# Shaping a nanobody against PemK

The surface this nanobody covers on PemK, a growth inhibitor from Candidatus Kaiserbacteria, combines strands bearing positively charged side chains with loops that expose proline, valine and threonine.

Target sequence: MTDRRGDVVATLFPFADGVSAKKRPALICAGPWRVTSTIEVCWVVMITTTILKGWPGDLKVPDPTTAGLPVPSIIRTLKLACIDTRNITRTIGTLDKATLAAVQRNIQKRLRG

Starting nanobody: QVQLVESGGGLVQAGGSLRLSCAASGRTFSIGLMGWFRQAPGKEREFVAAIITRDGETYYADSVKGRFTISRDNAKNTVYLQMNSLKPEDTAVYYCAALLKDDDDDSVLAEDLYWGQGTQVTVSS

Backbone model:
Amino acid sequence: MTDRRGDVVATLFPFADGVSAKKRPALICAGPWRVTSTIEVCWVVMITTTILKGWPGDLKVPDPTTAGLPVPSIIRTLKLACIDTRNITRTIGTLDKATLAAVQRNIQKRLRG
Amino acid sequence: QVQLVESGGGLVQAGGSLRLSCAASGRTFSIGLMGWFRQAPGKEREFVAAIITRDGETYYADSVKGRFTISRDNAKNTVYLQMNSLKPEDTAVYYCAALLKDDDDDSVLAEDLYWGQGTQVTVSS
């Protein structure tokens, strides 16, 4: 499998109300993994703007242009999700290795408790 | 619906200054972020500066930091870009952009922005 960790993608992000599906930017932080002959998944964290109040574990995107993001943005490491890679509509950019490592450390910290 | 109208572009010599304005109209109470982008010939549109409506926090691309200042007049729903120490590489069409507040977690993809028509800035050597 080609390593896609650090890719910033536009993806349909399925939602808690079961109805809203909207393209969102997300960072691939793990995977992809082929689960069956027809299903491939990856883990993503949501990227959002700084318009709203911050959450614990938020990290700034240091170079939005390289990440393919139009505005100042944050990586919301508490919004981790598994997505089917067929929901990825395009790759829009990449995140630097140091910030990706910081994202992964924040996730690992939450998994340990 | 929101409409954005830029003004203030023109021709300026290197080292000079220019001030861009962007007036917003329509449903302006919903705007959460306003900003400036630019596009030079043959290049992709790039972020320049943004200001958050709620608290006035500002963000700048590294290439303009220290030279450009974004500000907002809330009473007029207008944002400004003061551009000092201009260089030939600042030559571009400058676009005003706005992002509307949605529920709580907003989208940041380019298709979610409202755009102005753009104003040309040309910096001669």

All structures and effects on binding described here come from calculation rather than experiment. Residues are numbered sequentially along each chain, without an antibody numbering scheme. Each trial makes substitutions in the current lead, initially the starting nanobody, and is compared with it.

## The proline-rich loop and its surroundings

What do G32S and L113F do, given that binder Gly32 grazes target Ile51 and binder Leu113 rests on target Pro70 and Val71? The pair is predicted to bind worse. No reliable pose emerges, so the cause stays open.

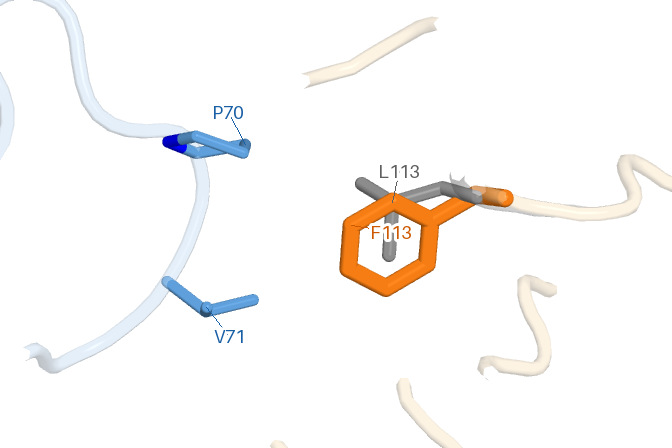
L113F near target Pro70 and Val71, with the old side chain gray, the new one orange and target residues blue. These views use one predicted model apiece and draw its polar contacts as dashes; the text goes by what most predictions agree on, which may be fewer bonds.

How about D105W, L109M and L113P? In the binder, Asp105 forms a salt bridge with target Arg76, Leu109 nestles against target Ala10, Lys23, Arg24 and Pro25, and Leu113 covers target Pro70 and Val71. Predicted binding is far worse, and the placement is uncertain. Disturbing three contact points at once may be too much.

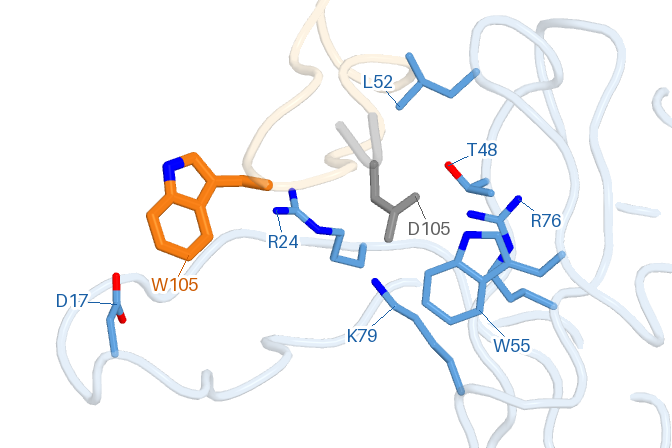
D105W overlaid on the earlier pose, near target Arg24, Leu52 and Arg76.

What follows from E57W, D105H and V108P? Binder Glu57 skims target Lys60, Asp105 pairs with target Arg76, and Val108 touches target Thr48, Thr49 and Val71. This design is predicted to bind better and becomes the current lead.

The pose shifts: Trp57 meets target Ile51, His105 makes a backbone hydrogen bond with target Thr49, and Pro108 lies on target Pro70 and Val71. Binder Asp104 gains a salt bridge to target Arg24, and binder Ser107 a backbone bond to target Ile47. Proline may stiffen CDR3, the third binding loop, in a suitable shape.

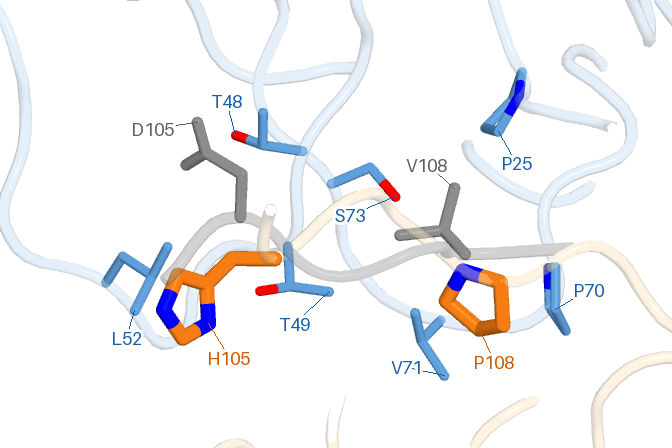
D105H and V108P among target Thr48, Thr49, Pro70 and Val71.

## The strands under CDR3

Can the binder take I52V and S107L? Its Ile52 touches target Ile51, while Ser107 hydrogen-bonds to target Ile47, Thr48, Thr49 and Ser73. The pair is predicted to be strongly deleterious and yields no dependable pose. Leucine lacks a hydroxyl and probably crowds this polar niche.

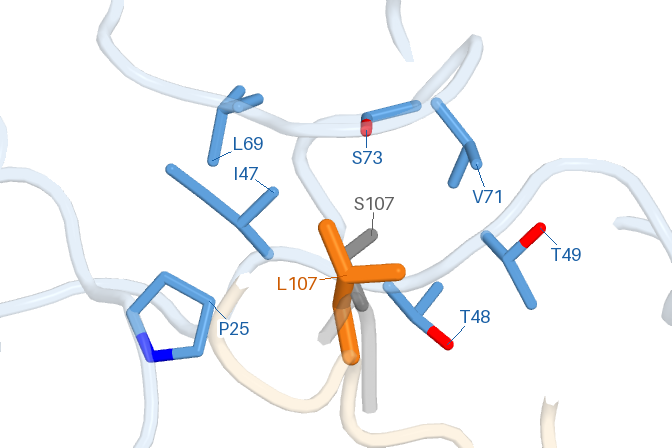
S107L beside target Ile47, Thr48, Thr49 and Ser73.

What happens with D103P, D106N and A110E? Binder Asp103 has no lasting contact, Asp106 forms a salt bridge with target Arg24, and Ala110 brushes target Pro70. The set is predicted to be beneficial and is carried forward. Pro103 reaches target Phe15, Asn106 stays against Arg24 without the charge, and Glu110 remains peripheral. Extra nonpolar contact and loop stiffness may outweigh the lost bridge.

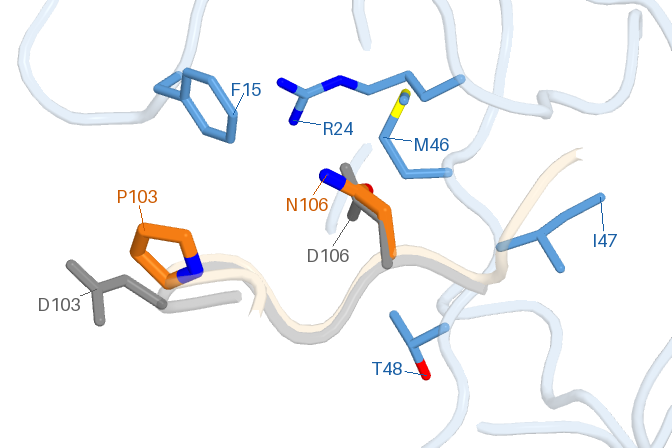
D106N and D103P near target Phe15 and Arg24.

How do D102S, N106Y and S107Y fare, when binder Asp102 pairs with target Lys22, Asn106 leans on target Arg24 and Ser107 holds its hydrogen-bond network? The variant is predicted to bind far worse. In a shifted pose, Tyr106 reaches target Thr49 and Ile51, and Tyr107 target Phe15, Arg24 and Pro25. The new packing apparently cannot replace the serine network and the lost salt bridges from binder positions 102 and 104.

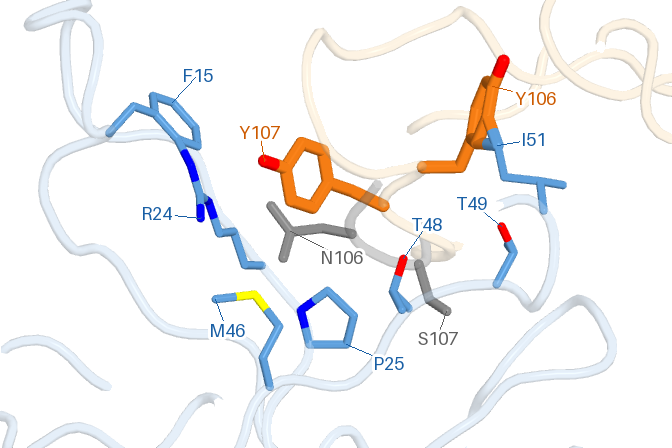
S107Y and N106Y among target Phe15, Arg24, Thr49 and Ile51.

What about H105D, L109F and L113F? Binder His105 bonds to the backbone of target Thr49, Leu109 fills the site by target Ala10 and Pro25, and Leu113 touches target Pro70. A much weaker binder is predicted. Yet those contacts persist, and Phe109 adds target Ile92. The ring may fit poorly there, but the contacts alone do not explain the drop.

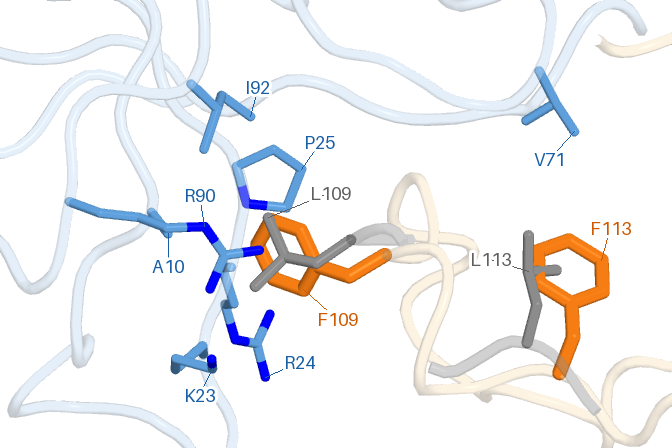
L109F and L113F with target Ala10, Pro25, Val71 and Ile92.

## Around the target's Pro70 and Pro72

Do Y59I, E110F and L113M matter? Binder Tyr59 spans target Ile51 and Pro72, while Glu110 grazes target Pro70 and Leu113 rests on it. The set is predicted to be about neutral and is not kept. Ile59 retains Pro72, Met113 retains Pro70, and Phe110 spreads over target Gly68 to Pro70. That gain may be offset by lost backbone bonds to target Ile47 and Thr49.

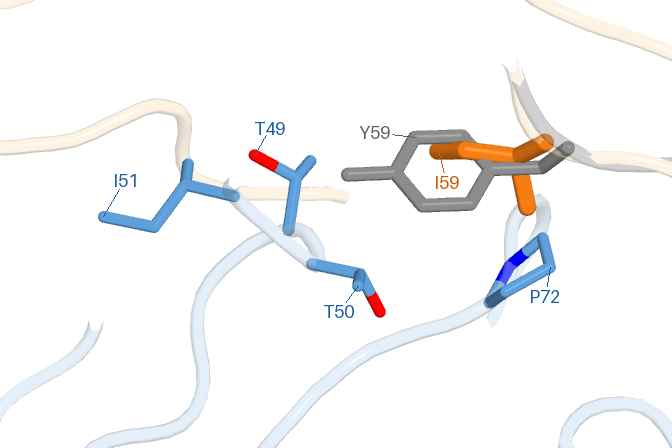
Y59I near target Ile51 and Pro72.

And Y59F, D102N and E110D, which alter the binder's ring on target Ile51 and Pro72, its bridge to target Lys22 and its light touch on target Pro70? Mild as they look, the prediction is far worse binding. Phe59 and Asp110 keep their predecessors' contacts, but Asn102 has no stable partner, which points toward the missing charge.

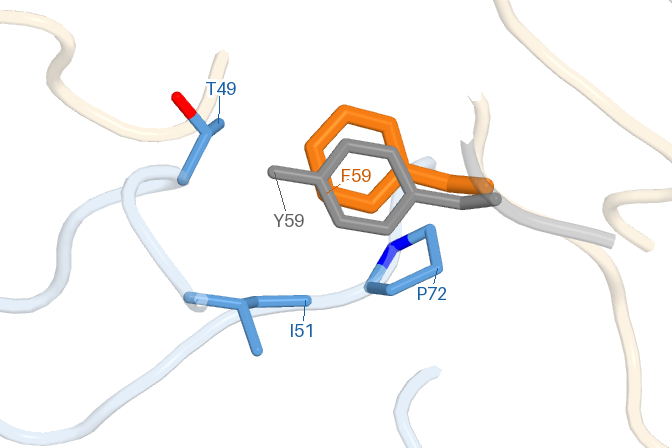
Y59F near target Ile51 and Pro72.

What do P108E, L109D and L113R bring? Binder Pro108 covers target Pro70 and Val71, Leu113 shares Pro70, and Leu109 sits by target Ala10 and Pro25. They are predicted to be highly deleterious, leaving no trustworthy pose. Burying charges against nonpolar surface is probably costly, even with lysine and arginine nearby.

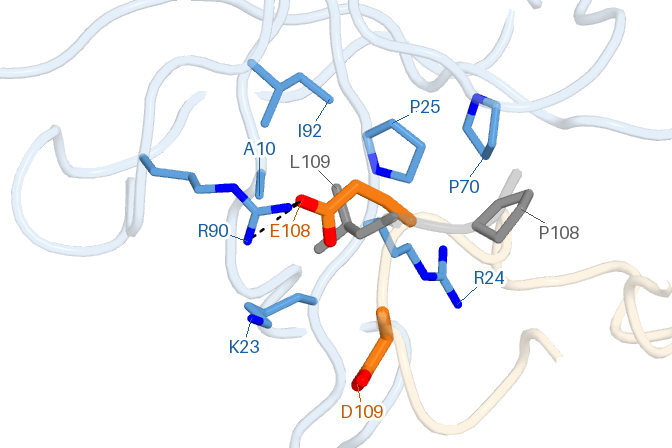
P108E and L109D near target Ala10, Arg24, Pro25 and Pro70.

How does the binder respond to D104Q, P108F and E110M? Its Asp104 touches target Phe15 and pairs with target Arg24, Pro108 covers target Pro70 and Val71, and Glu110 skims Pro70. It is predicted to bind worse. Phe108 adds target Thr49 and Met110 settles on Pro70, but Gln104 only grazes target Asp17. Backbone bonds to target Ile47 and Thr49 disappear, suggesting that the loop has slipped.

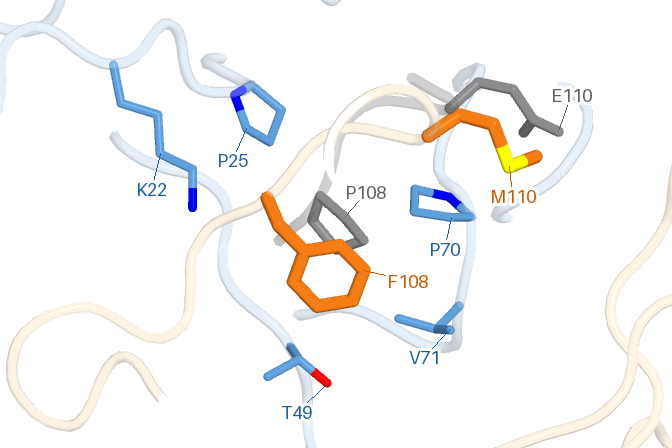
P108F and E110M near target Thr49, Pro70 and Val71.

## The basic patch and neighboring loops

What comes of D102R, L109P and E110G, replacing the binder's partner for target Lys22, its leucine by target Pro25 and a glutamate at the edge of target Pro70? Binding is predicted to be far worse, with no settled pose. Arginine could repel Lys22, while proline and glycine could reshape the loop.

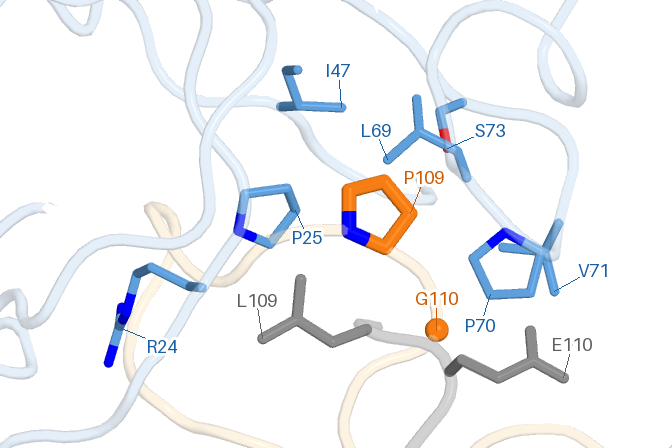
L109P and E110G overlaid on the earlier pose, near target Arg24, Pro25 and Pro70.

Where do Y59S, D102N and D112N lead? Binder Tyr59 covers target Ile51 and Pro72, Asp102 pairs with target Lys22, and Asp112 brushes target Lys22 and Lys23. This variant is predicted to bind much worse and cannot be placed reliably. It plausibly gives up both nonpolar cover and attraction to the lysines.

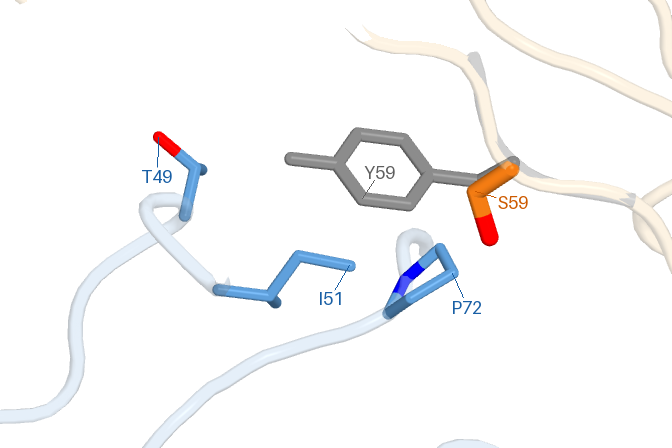
Y59S overlaid on the earlier pose, near target Ile51 and Pro72.

What of Y59W and E111L, where binder Tyr59 lies on target Ile51 and Pro72 and Glu111 bridges target Lys23 and Arg90? The predicted effect is strongly deleterious, and the pose is unresolved. Leucine cannot make those salt bridges, though the larger ring may also contribute.

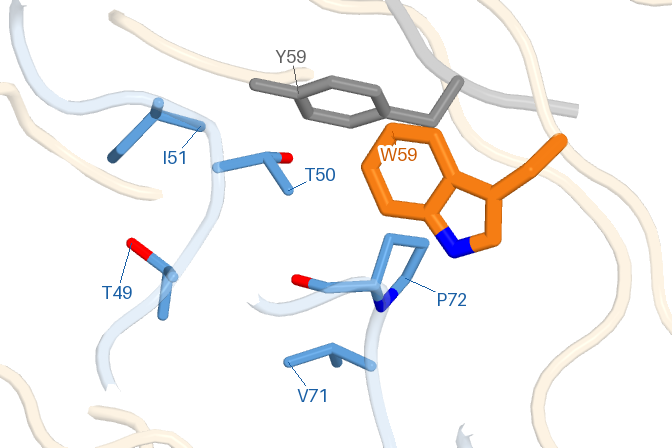
Y59W near target Ile51, Val71 and Pro72.

How do D102M, H105L and P108I compare with the binder residues that engage target Lys22, the Thr49 backbone, and Pro70 and Val71, respectively? They are predicted to bind far worse, without a credible pose. Nonpolar bulk seems a poor exchange for a salt bridge and proline's rigidity.

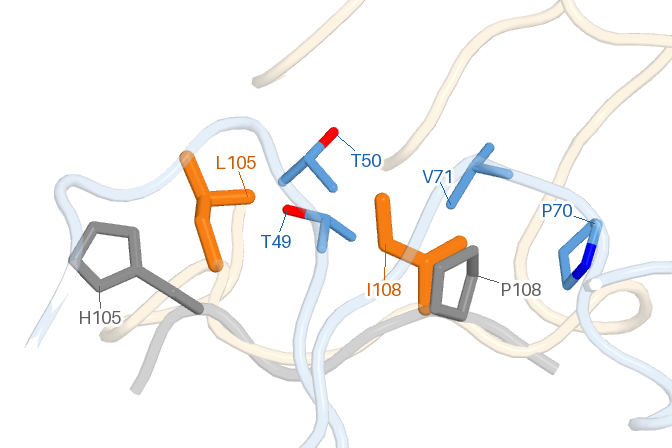
P108I and H105L near target Thr49, Pro70 and Val71.

What if W57E and H105D restore two starting residues? Binder Trp57 now touches target Leu52, and His105 bonds to the target's Thr49 backbone. The reversal is predicted to be deleterious. Asp105 keeps that bond and touches target Thr48 and Leu52, while Glu57 finds no partner. Lost tryptophan packing or added negative charge could be responsible.

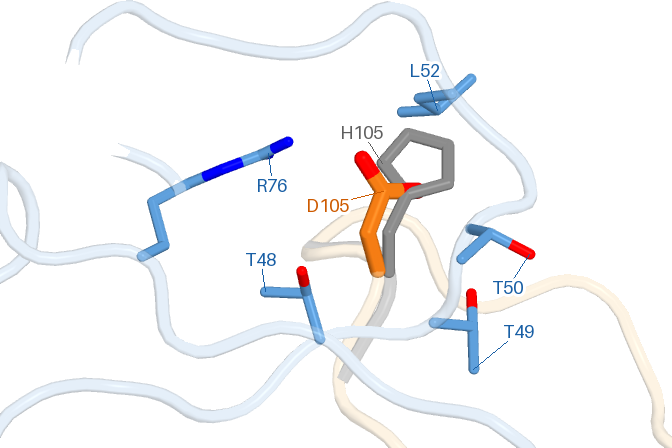
H105D near target Thr48, Thr49 and Leu52.

What results from L33W and L113F, when binder Leu33 has no consistent contact and Leu113 rests on target Pro70? The design is predicted to bind better and becomes the current lead. Trp33 and binder Phe47 reach target Val71, and Phe113 holds Pro70 as binder Pro108 leaves it. Aromatic cover probably suits this nonpolar loop, though L113F also appeared in two losing sets and earns no separate credit.

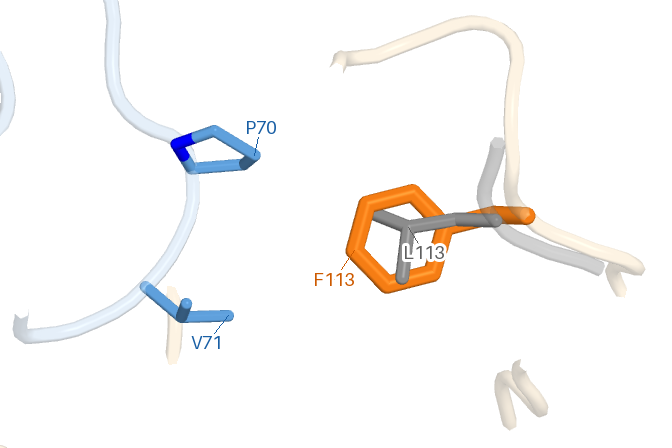
L113F beside target Pro70 and Val71.

How do Y59V, S107D and E111Q play out? Binder Tyr59 touches target Pro72, Ser107 bonds to target Ile47, Thr48, Thr49 and Ser73, and Glu111 bridges target Lys23 and Arg90. Far worse binding is predicted, with no convincing pose. Aspartate may clash with backbone oxygens, and glutamine lacks the charge for salt bridges.

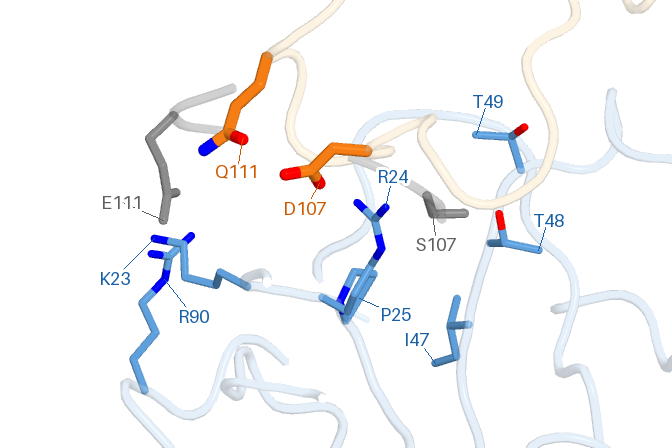
S107D and E111Q near target Lys23, Ile47, Thr48 and Arg90.

## The interface as a whole

The best design carries L33W, E57W, D103P, D105H, D106N, V108P, A110E and L113F. It is predicted to bind far better than the start, with a confidently modelled interface.

Final nanobody: QVQLVESGGGLVQAGGSLRLSCAASGRTFSIGWMGWFRQAPGKEREFVAAIITRDGWTYYADSVKGRFTISRDNAKNTVYLQMNSLKPEDTAVYYCAALLKDPDHNSPLEEDFYWGQGTQVTVSS

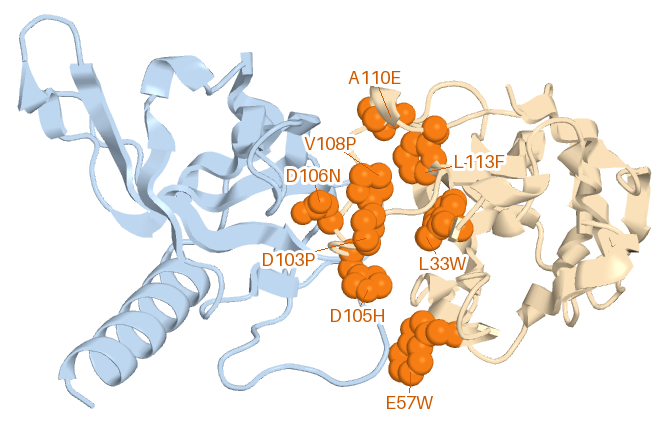
The final complex, with the target pale blue, the binder pale orange and side chains that differ from the start as orange spheres.

The predictions favor acidic binder residues facing the basic patch: Asp102 for target Lys22, Asp104 for target Arg24, and Glu111 for target Lys23 and Arg90. They favor a small hydroxyl at binder Ser107, backbone pairing with target Ile47 and Thr49, and Leu109 against target Ala10 and Pro25. The target's Pro70, Val71 and Pro72 suit nonpolar cover, supplied by binder Trp33, Phe37, Phe47, Tyr59, Pro108 and Phe113.

Substitutions always came in groups, so single-position lessons remain inferences. Still, the predictions argue against removing those three acids, enlarging Ser107, replacing Leu109, putting charge on nonpolar contacts, or trading backbone hydrogen bonds for bulk.